# Side-chain variants of a minibinder against a Pseudomonas DksA C4-type domain-containing protein

The target was a DksA C4-type domain-containing protein from Pseudomonas.

Target sequence: MQGKDWTQQIKALDLDLGPDFAGWQRFANALQLAALDYDFKLTLVRPMDGYLRIEEPFAPLHIQTLAMAVEYVTDAICQRCGKPGPQRLVSARRVWKLCARCQTDLAMRNE

Starting minibinder: NPPKTGFQIIKEDHAGKLTIEEIIEKFEEYIKELEKKGTKSAKGLVEWYKEIIEILRELLKKYG

Backbone model:
Amino acid sequence: MQGKDWTQQIKALDLDLGPDFAGWQRFANALQLAALDYDFKLTLVRPMDGYLRIEEPFAPLHIQTLAMAVEYVTDAICQRCGKPGPQRLVSARRVWKLCARCQTDLAMRNE
Amino acid sequence: NPPKTGFQIIKEDHAGKLTIEEIIEKFEEYIKELEKKGTKSAKGLVEWYKEIIEILRELLKKYG
């Protein structure tokens, strides 16, 4: 795997979503890397409503196109592990996007 | 009123912008340009664009 160089670049990108959203982190990091190549730094990137919401209307058009793709993709993958096929769950006024395994892991950790 | 899917929410939020099909076409163009560079960072972005295209195509099959 080619993760070591990619991992070092990830640490420099300043878009840490936290462990609950580790499954979306690689897309946030790749998007920021692409944005920096266009001299733009993303700041308004946050998990919201079961996907990674990106509100950068003044980003270069190329970066806005990438951001739209990331929003669609993160809706389709588990927020924690990144595997496809999550369920959309609403609990305690929070939206969760978790596959069955990560739902079980979360329930066991909290109880 | 049936509950909206996340796909429908995102699609409505982007009404009047590029469709998923158009995004895929743009990504295929971006991959061609990046492959000409051959740098390490360009190769990383190509892998990322290809993963995104794969997922977008599956979304189109499911909801398109």

All structures and binding outcomes described here were predicted by computation rather than measured.

(1) The first variant had phenylalanine in place of the binder's Tyr49 and ranked about the same as the starting sequence, which remained the working design, the reference for comparison. In helix 3, the tyrosine had hydrogen-bonded to target His62 and packed against target Leu66. Phenylalanine, lacking the hydroxyl, kept only the packing, which suggested that the hydrogen bond added little.

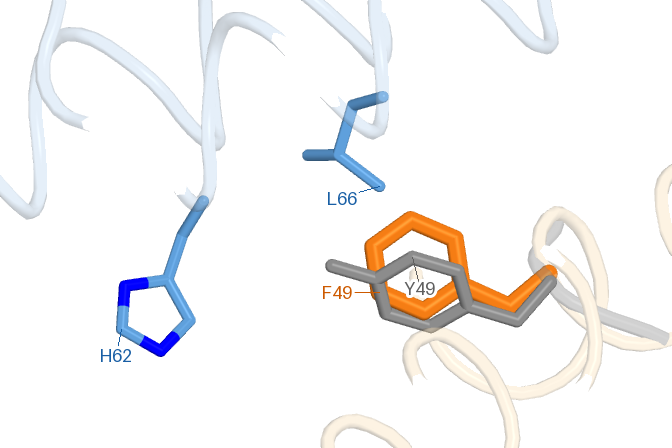
Phenylalanine (orange) in place of binder Tyr49 (gray), with target His62 and Leu66 (blue). Each close-up shows one of several predicted models, with close polar atoms joined by dashes; the discussion ignores those that don't recur across predictions.

(2) Aspartate in place of Phe7, in binder helix 1, was predicted to destabilize the complex. Phenylalanine had rested on target Tyr72 and formed a backbone hydrogen bond with target Asp75. Aspartate lost these contacts and brought its negative charge close to that of Asp75. New contacts from binder Asp13 and His14 apparently did not compensate.

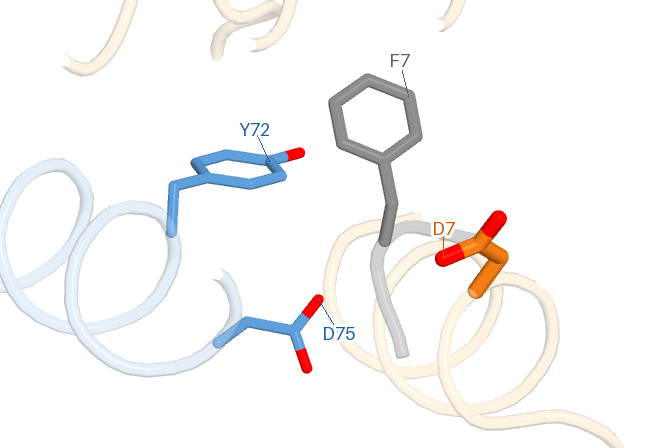
Aspartate in place of binder Phe7, with target Tyr72 and Asp75.

(3) With glutamine in place of Glu51 in helix 3, the binder ranked worse. Glutamate had formed a salt bridge with target Arg26 and leaned on target Phe27. The neutral amide still hydrogen-bonded to Arg26, but the charge pairing and the ring contact were gone, and either loss could have mattered.

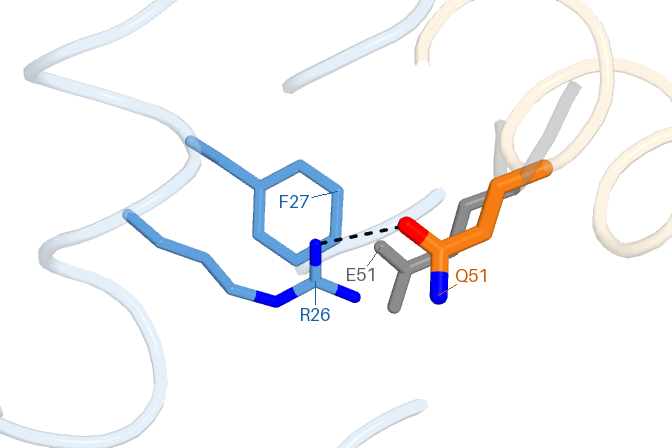
Glutamine in place of binder Glu51, with target Arg26 and Phe27.

(4) Valine in place of the binder's Ile55 left the ranking essentially unchanged, and the edit was not kept. Either side chain reached target Val73 from helix 3, so the additional carbon of isoleucine seemed unnecessary for this hydrophobic contact.

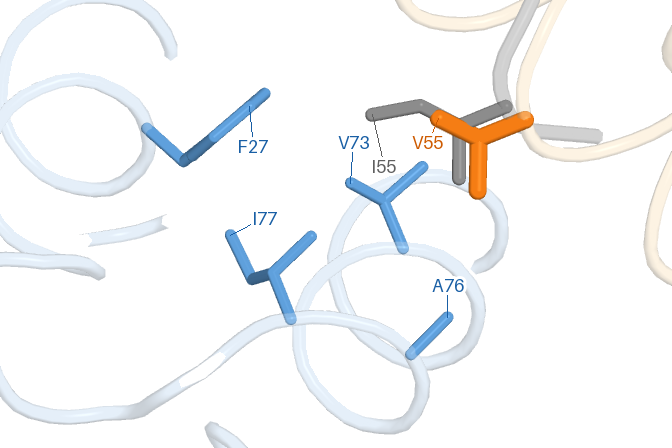
Valine in place of binder Ile55, with target Phe27, Val73, Ala76 and Ile77.

(5) A variant with phenylalanine in place of Lys40, in binder helix 3, ranked level with the working design and was set aside. Lysine had only grazed target Asp5, whereas phenylalanine lay against target Trp6. Aromatic rings often pair favorably, but this pairing brought no clear predicted benefit.

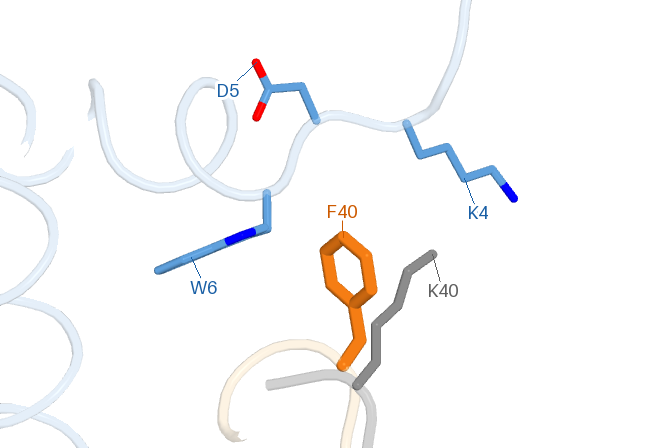
Phenylalanine in place of binder Lys40, with target Lys4, Asp5 and Trp6.

(6) Valine in place of Ile20, in binder helix 2, was predicted to stabilize the complex and entered the working design. The shorter side chain preserved the contact with target Tyr72. Elsewhere, backbone hydrogen bonds appeared between binder Lys11 and target Tyr72 and between binder Ser41 and target Trp6, and binder Leu45 also met Trp6. The gain may therefore have come from a small change in how the whole binder sat.

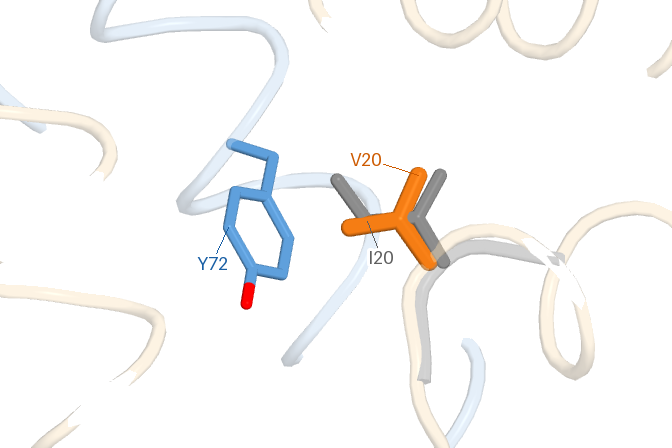
Valine in place of binder Ile20, with target Tyr72.

(7) Glutamate in place of Ile9, in binder helix 1, made no appreciable difference to the ranking and was not retained. Isoleucine had lacked a consistent partner, while glutamate lay against target Tyr51. Binder Tyr49 gained a hydrogen bond to target His62, but the losses included the salt bridge from binder Asp13 to target Arg53, so the changes may have cancelled out.

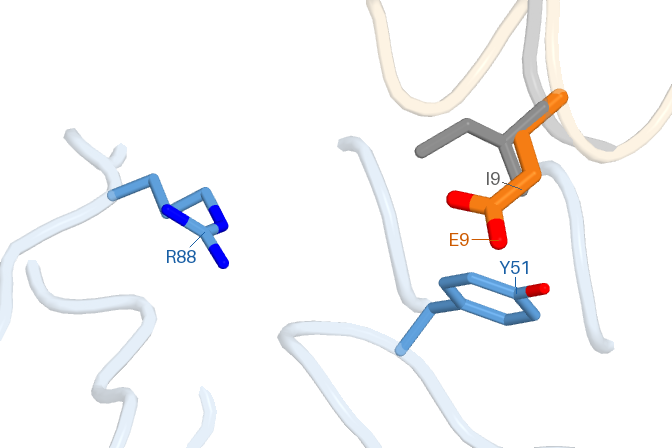
Glutamate in place of binder Ile9, with target Tyr51 and Arg88.

(8) The variant carrying tyrosine in place of binder Leu56 ranked far worse. From helix 3, leucine had fitted against target Tyr72 and Val73. With tyrosine, the binder could not be placed reliably on the target, so no new contacts could be assigned. The long, rigid ring may have been too large for the space.

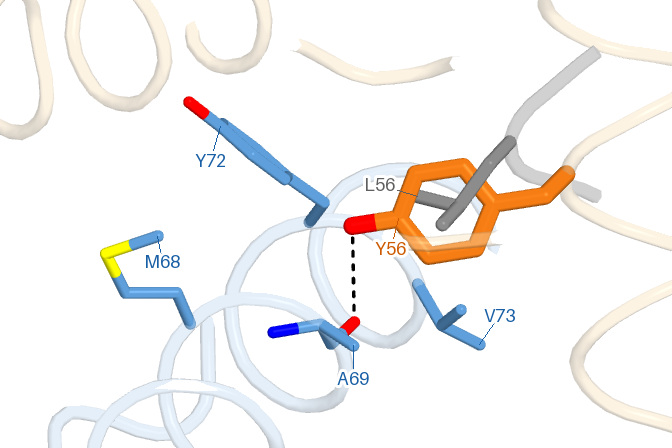
Tyrosine in place of binder Leu56, with target Met68, Ala69, Tyr72 and Val73.

(9) With isoleucine in place of Gly44 in helix 3, the binder ranked better and became the working design. Glycine had made no lasting contact, whereas isoleucine reached target Trp6 and Leu33. Binder Ser41 also settled on Leu33, and binder Phe27 and Tyr30 on target Thr65, although hydrogen bonds from binder Lys11, Tyr30 and Ser41 were lost. Covering the hydrophobic patch probably outweighed those losses, and replacing a flexible glycine may also have steadied the helix.

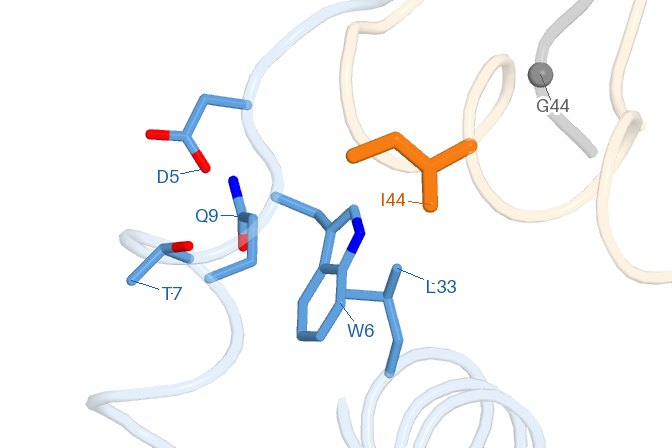
Isoleucine in place of binder Gly44, with target residues including Trp6 and Leu33.

(10) Tyrosine in place of Ile23, in binder helix 2, was predicted to destabilize the complex severely. Like isoleucine, it touched target Thr65, Met68 and Tyr72, while Tyr72 lost its contact with binder Leu56 and gained one with binder His14. These modest changes did not explain so large an effect, though the bulkier ring may have strained the packing.

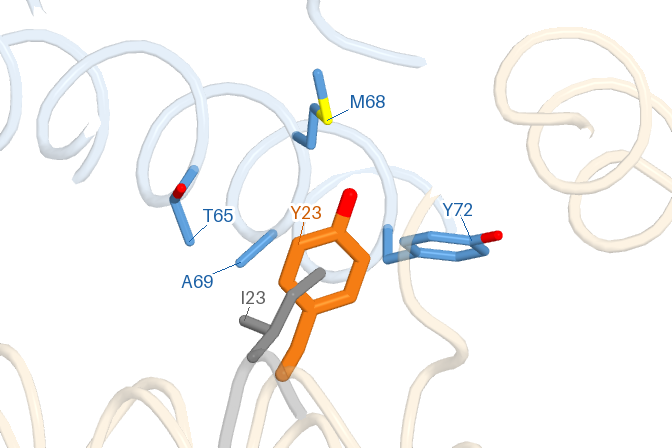
Tyrosine in place of binder Ile23, with target Thr65, Met68, Ala69 and Tyr72.

(11) Phenylalanine in place of the binder's Tyr30 ranked about the same, and tyrosine was retained. Either ring, projecting from helix 2, lay against target His62 and Thr65. The hydroxyl no longer hydrogen-bonded to the target in the working design, which probably made it dispensable.

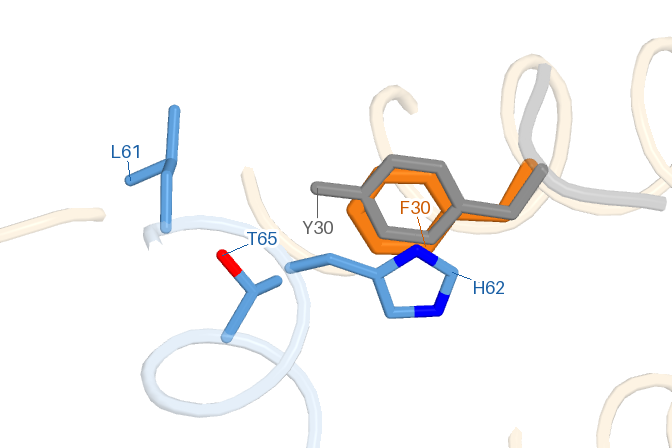
Phenylalanine in place of binder Tyr30, with target Leu61, His62 and Thr65.

(12) With asparagine in place of Phe7 in helix 1, the binder ranked worse. The packing on target Tyr72 and the backbone hydrogen bond to target Asp75 disappeared, and asparagine found no regular partner. Because this neutral residue fared poorly, as aspartate had, loss of the ring was a likelier shared cause than charge repulsion.

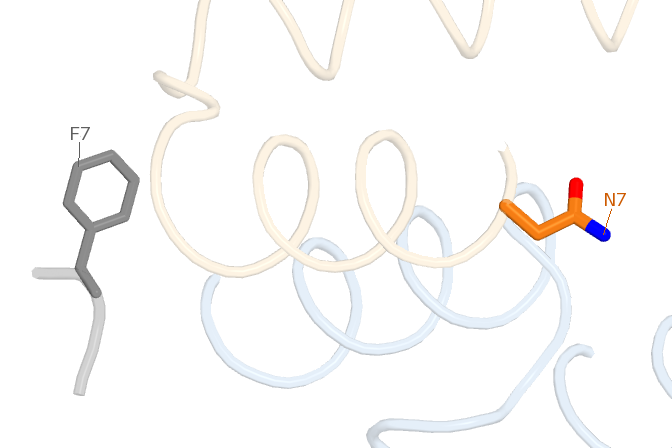
Asparagine in place of binder Phe7, with the earlier binder superimposed on the new pose and no target residue near enough to draw.

(13) Serine in place of Leu45, in binder helix 3, was predicted to destabilize the complex. Leucine had covered target Ala30, Leu33 and Ala34, whereas serine made no persistent contact, and binder Ser41 also lost touch with Leu33. A short, polar side chain was presumably a poor match for this nonpolar face of the target helix.

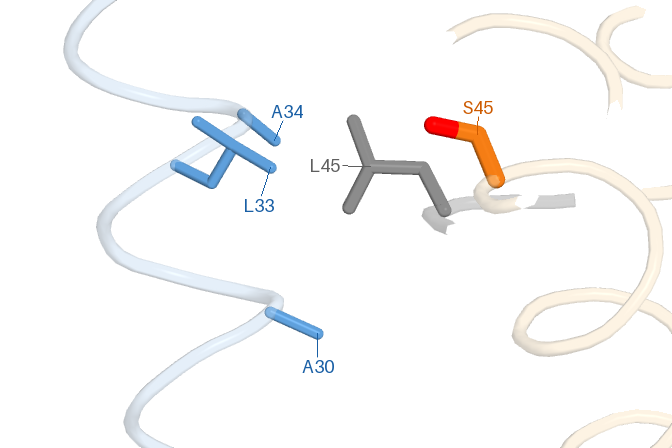
Serine in place of binder Leu45, with target Ala30, Leu33 and Ala34.

(14) A variant with valine in place of binder Glu51 ranked worse. Valine preserved this helix 3 position's contact with target Phe27 but could not form the salt bridge to target Arg26. Together with the glutamine variant, this pointed to the negative charge as the important feature, since neither hydrogen bonding nor packing alone had replaced it.

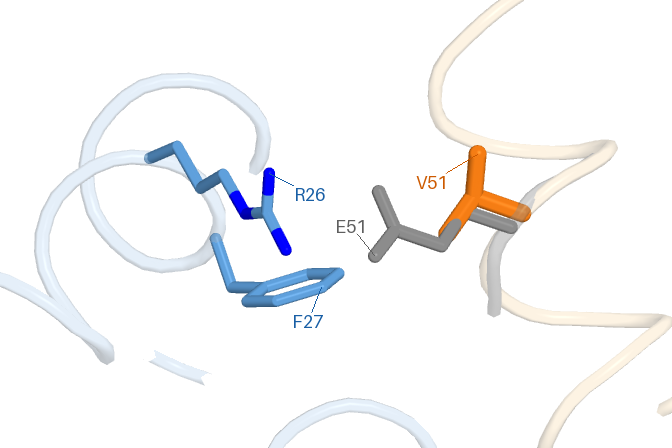
Valine in place of binder Glu51, with target Arg26 and Phe27.

(15) Leucine in place of Ile52, in binder helix 3, was predicted to destabilize the complex. Both isomers touched target Phe27 and Val73. However, binder Ile23, Tyr30 and Ser41 parted from target Tyr72, Thr65 and Leu33, respectively, while binder Trp48 gained target Leu66. Moving the side chain's branch point may have disturbed the fit across the interface.

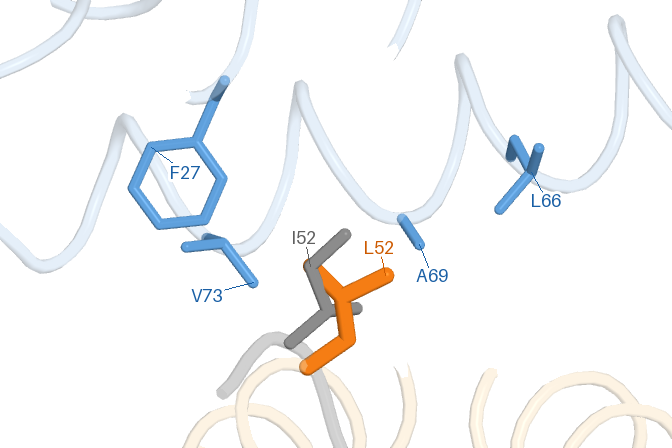
Leucine in place of binder Ile52, with target Phe27, Leu66, Ala69 and Val73.

(16) Isoleucine in place of Leu59, near the end of binder helix 3, scarcely moved the ranking and was not adopted. It met target Tyr72 and Ala76 as leucine had, although binder Leu56 slipped away from Tyr72. Branching seemed to matter less here than at binder position 52.

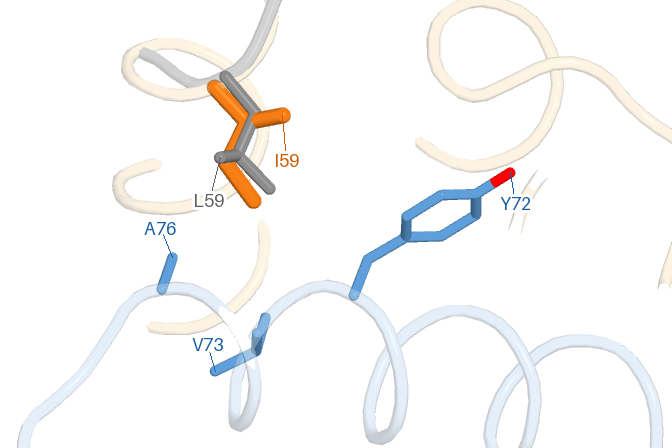
Isoleucine in place of binder Leu59, with target Tyr72, Val73 and Ala76.

(17) With alanine in place of Trp48 in helix 3, the binder ranked better, and the edit joined the working design. Tryptophan had contacted target Trp6, Arg26, Asn29 and Ala30, whereas alanine only brushed target Phe27 and Ala30. The contacts alone did not account for the gain. The indole's partners had shifted among earlier variants, so it may have fitted awkwardly, and alanine also favors helix formation.

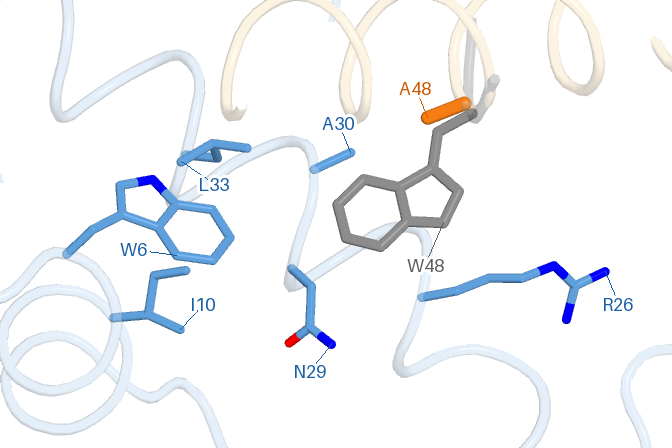
Alanine in place of binder Trp48, with target residues including Trp6, Arg26, Asn29 and Ala30.

(18) Tyrosine in place of Ile10, in binder helix 1, ranked far worse. Isoleucine had nestled among target Tyr51, Glu71, Tyr72 and Asp75. Tyrosine held no consistent contact with the target, and binder Tyr30 lost target Thr65. The ring was probably too large for the site and displaced this part of the binder.

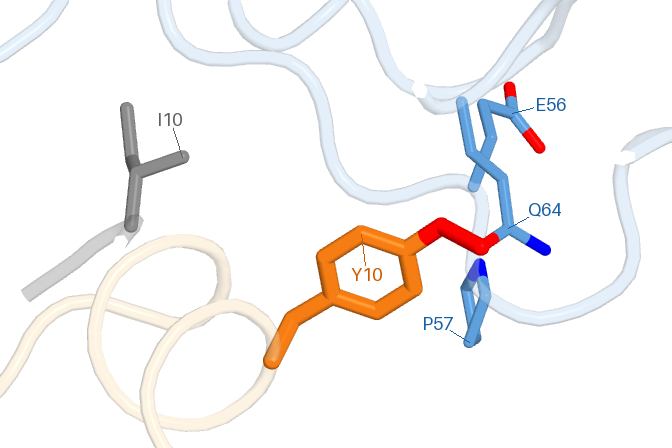
Tyrosine in place of binder Ile10, with the earlier binder superimposed on the new pose and target Glu56, Pro57 and Gln64 drawn.

The best design was variant 17, which combined valine in place of Ile20, isoleucine in place of Gly44 and alanine in place of Trp48. It ranked far better than the starting binder, and its interface was predicted with confidence.

Final sequence: NPPKTGFQIIKEDHAGKLTVEEIIEKFEEYIKELEKKGTKSAKILVEAYKEIIEILRELLKKYG

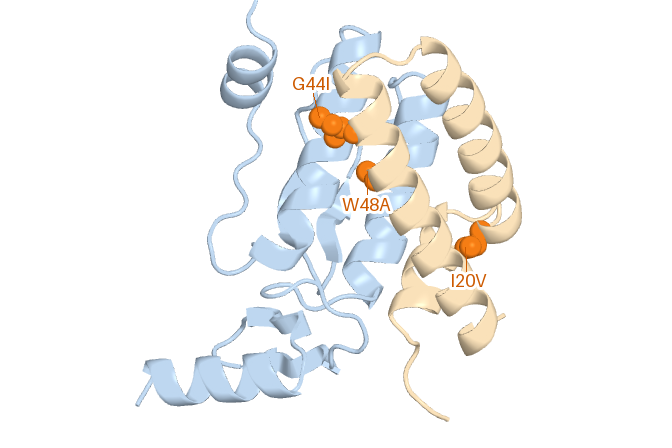
The final complex, with the target in pale blue, the binder in pale orange and the side chains that differ from the start as orange spheres.

Overall, the predictions favored closely fitted hydrophobic side chains along the target's helical surface from His62 to Ala76, especially around Tyr72. On the binder, this meant an aromatic ring at position 7, isoleucine at 10, 23 and 52, leucine at 56 and the smaller valine at 20. At the patch formed by target Trp6, Ala30, Leu33 and Ala34, they favored aliphatic side chains at binder positions 44 and 45, with alanine preferred to tryptophan at 48. The best-supported polar interaction was the salt bridge from binder Glu51 to target Arg26. Binder positions 30 and 49 accepted a ring with or without a hydroxyl, 55 and 59 accepted similar aliphatic residues, and new contacts from 9 and 40 brought no clear advantage.

The predictions disfavored tyrosine at binder positions 10, 23 and 56 most strongly. They also argued against small polar residues at 7 and 45, neutral residues at 51 and leucine at 52. Side chains matched in size and shape to the target's surface appeared to count for more than added bulk or added contacts.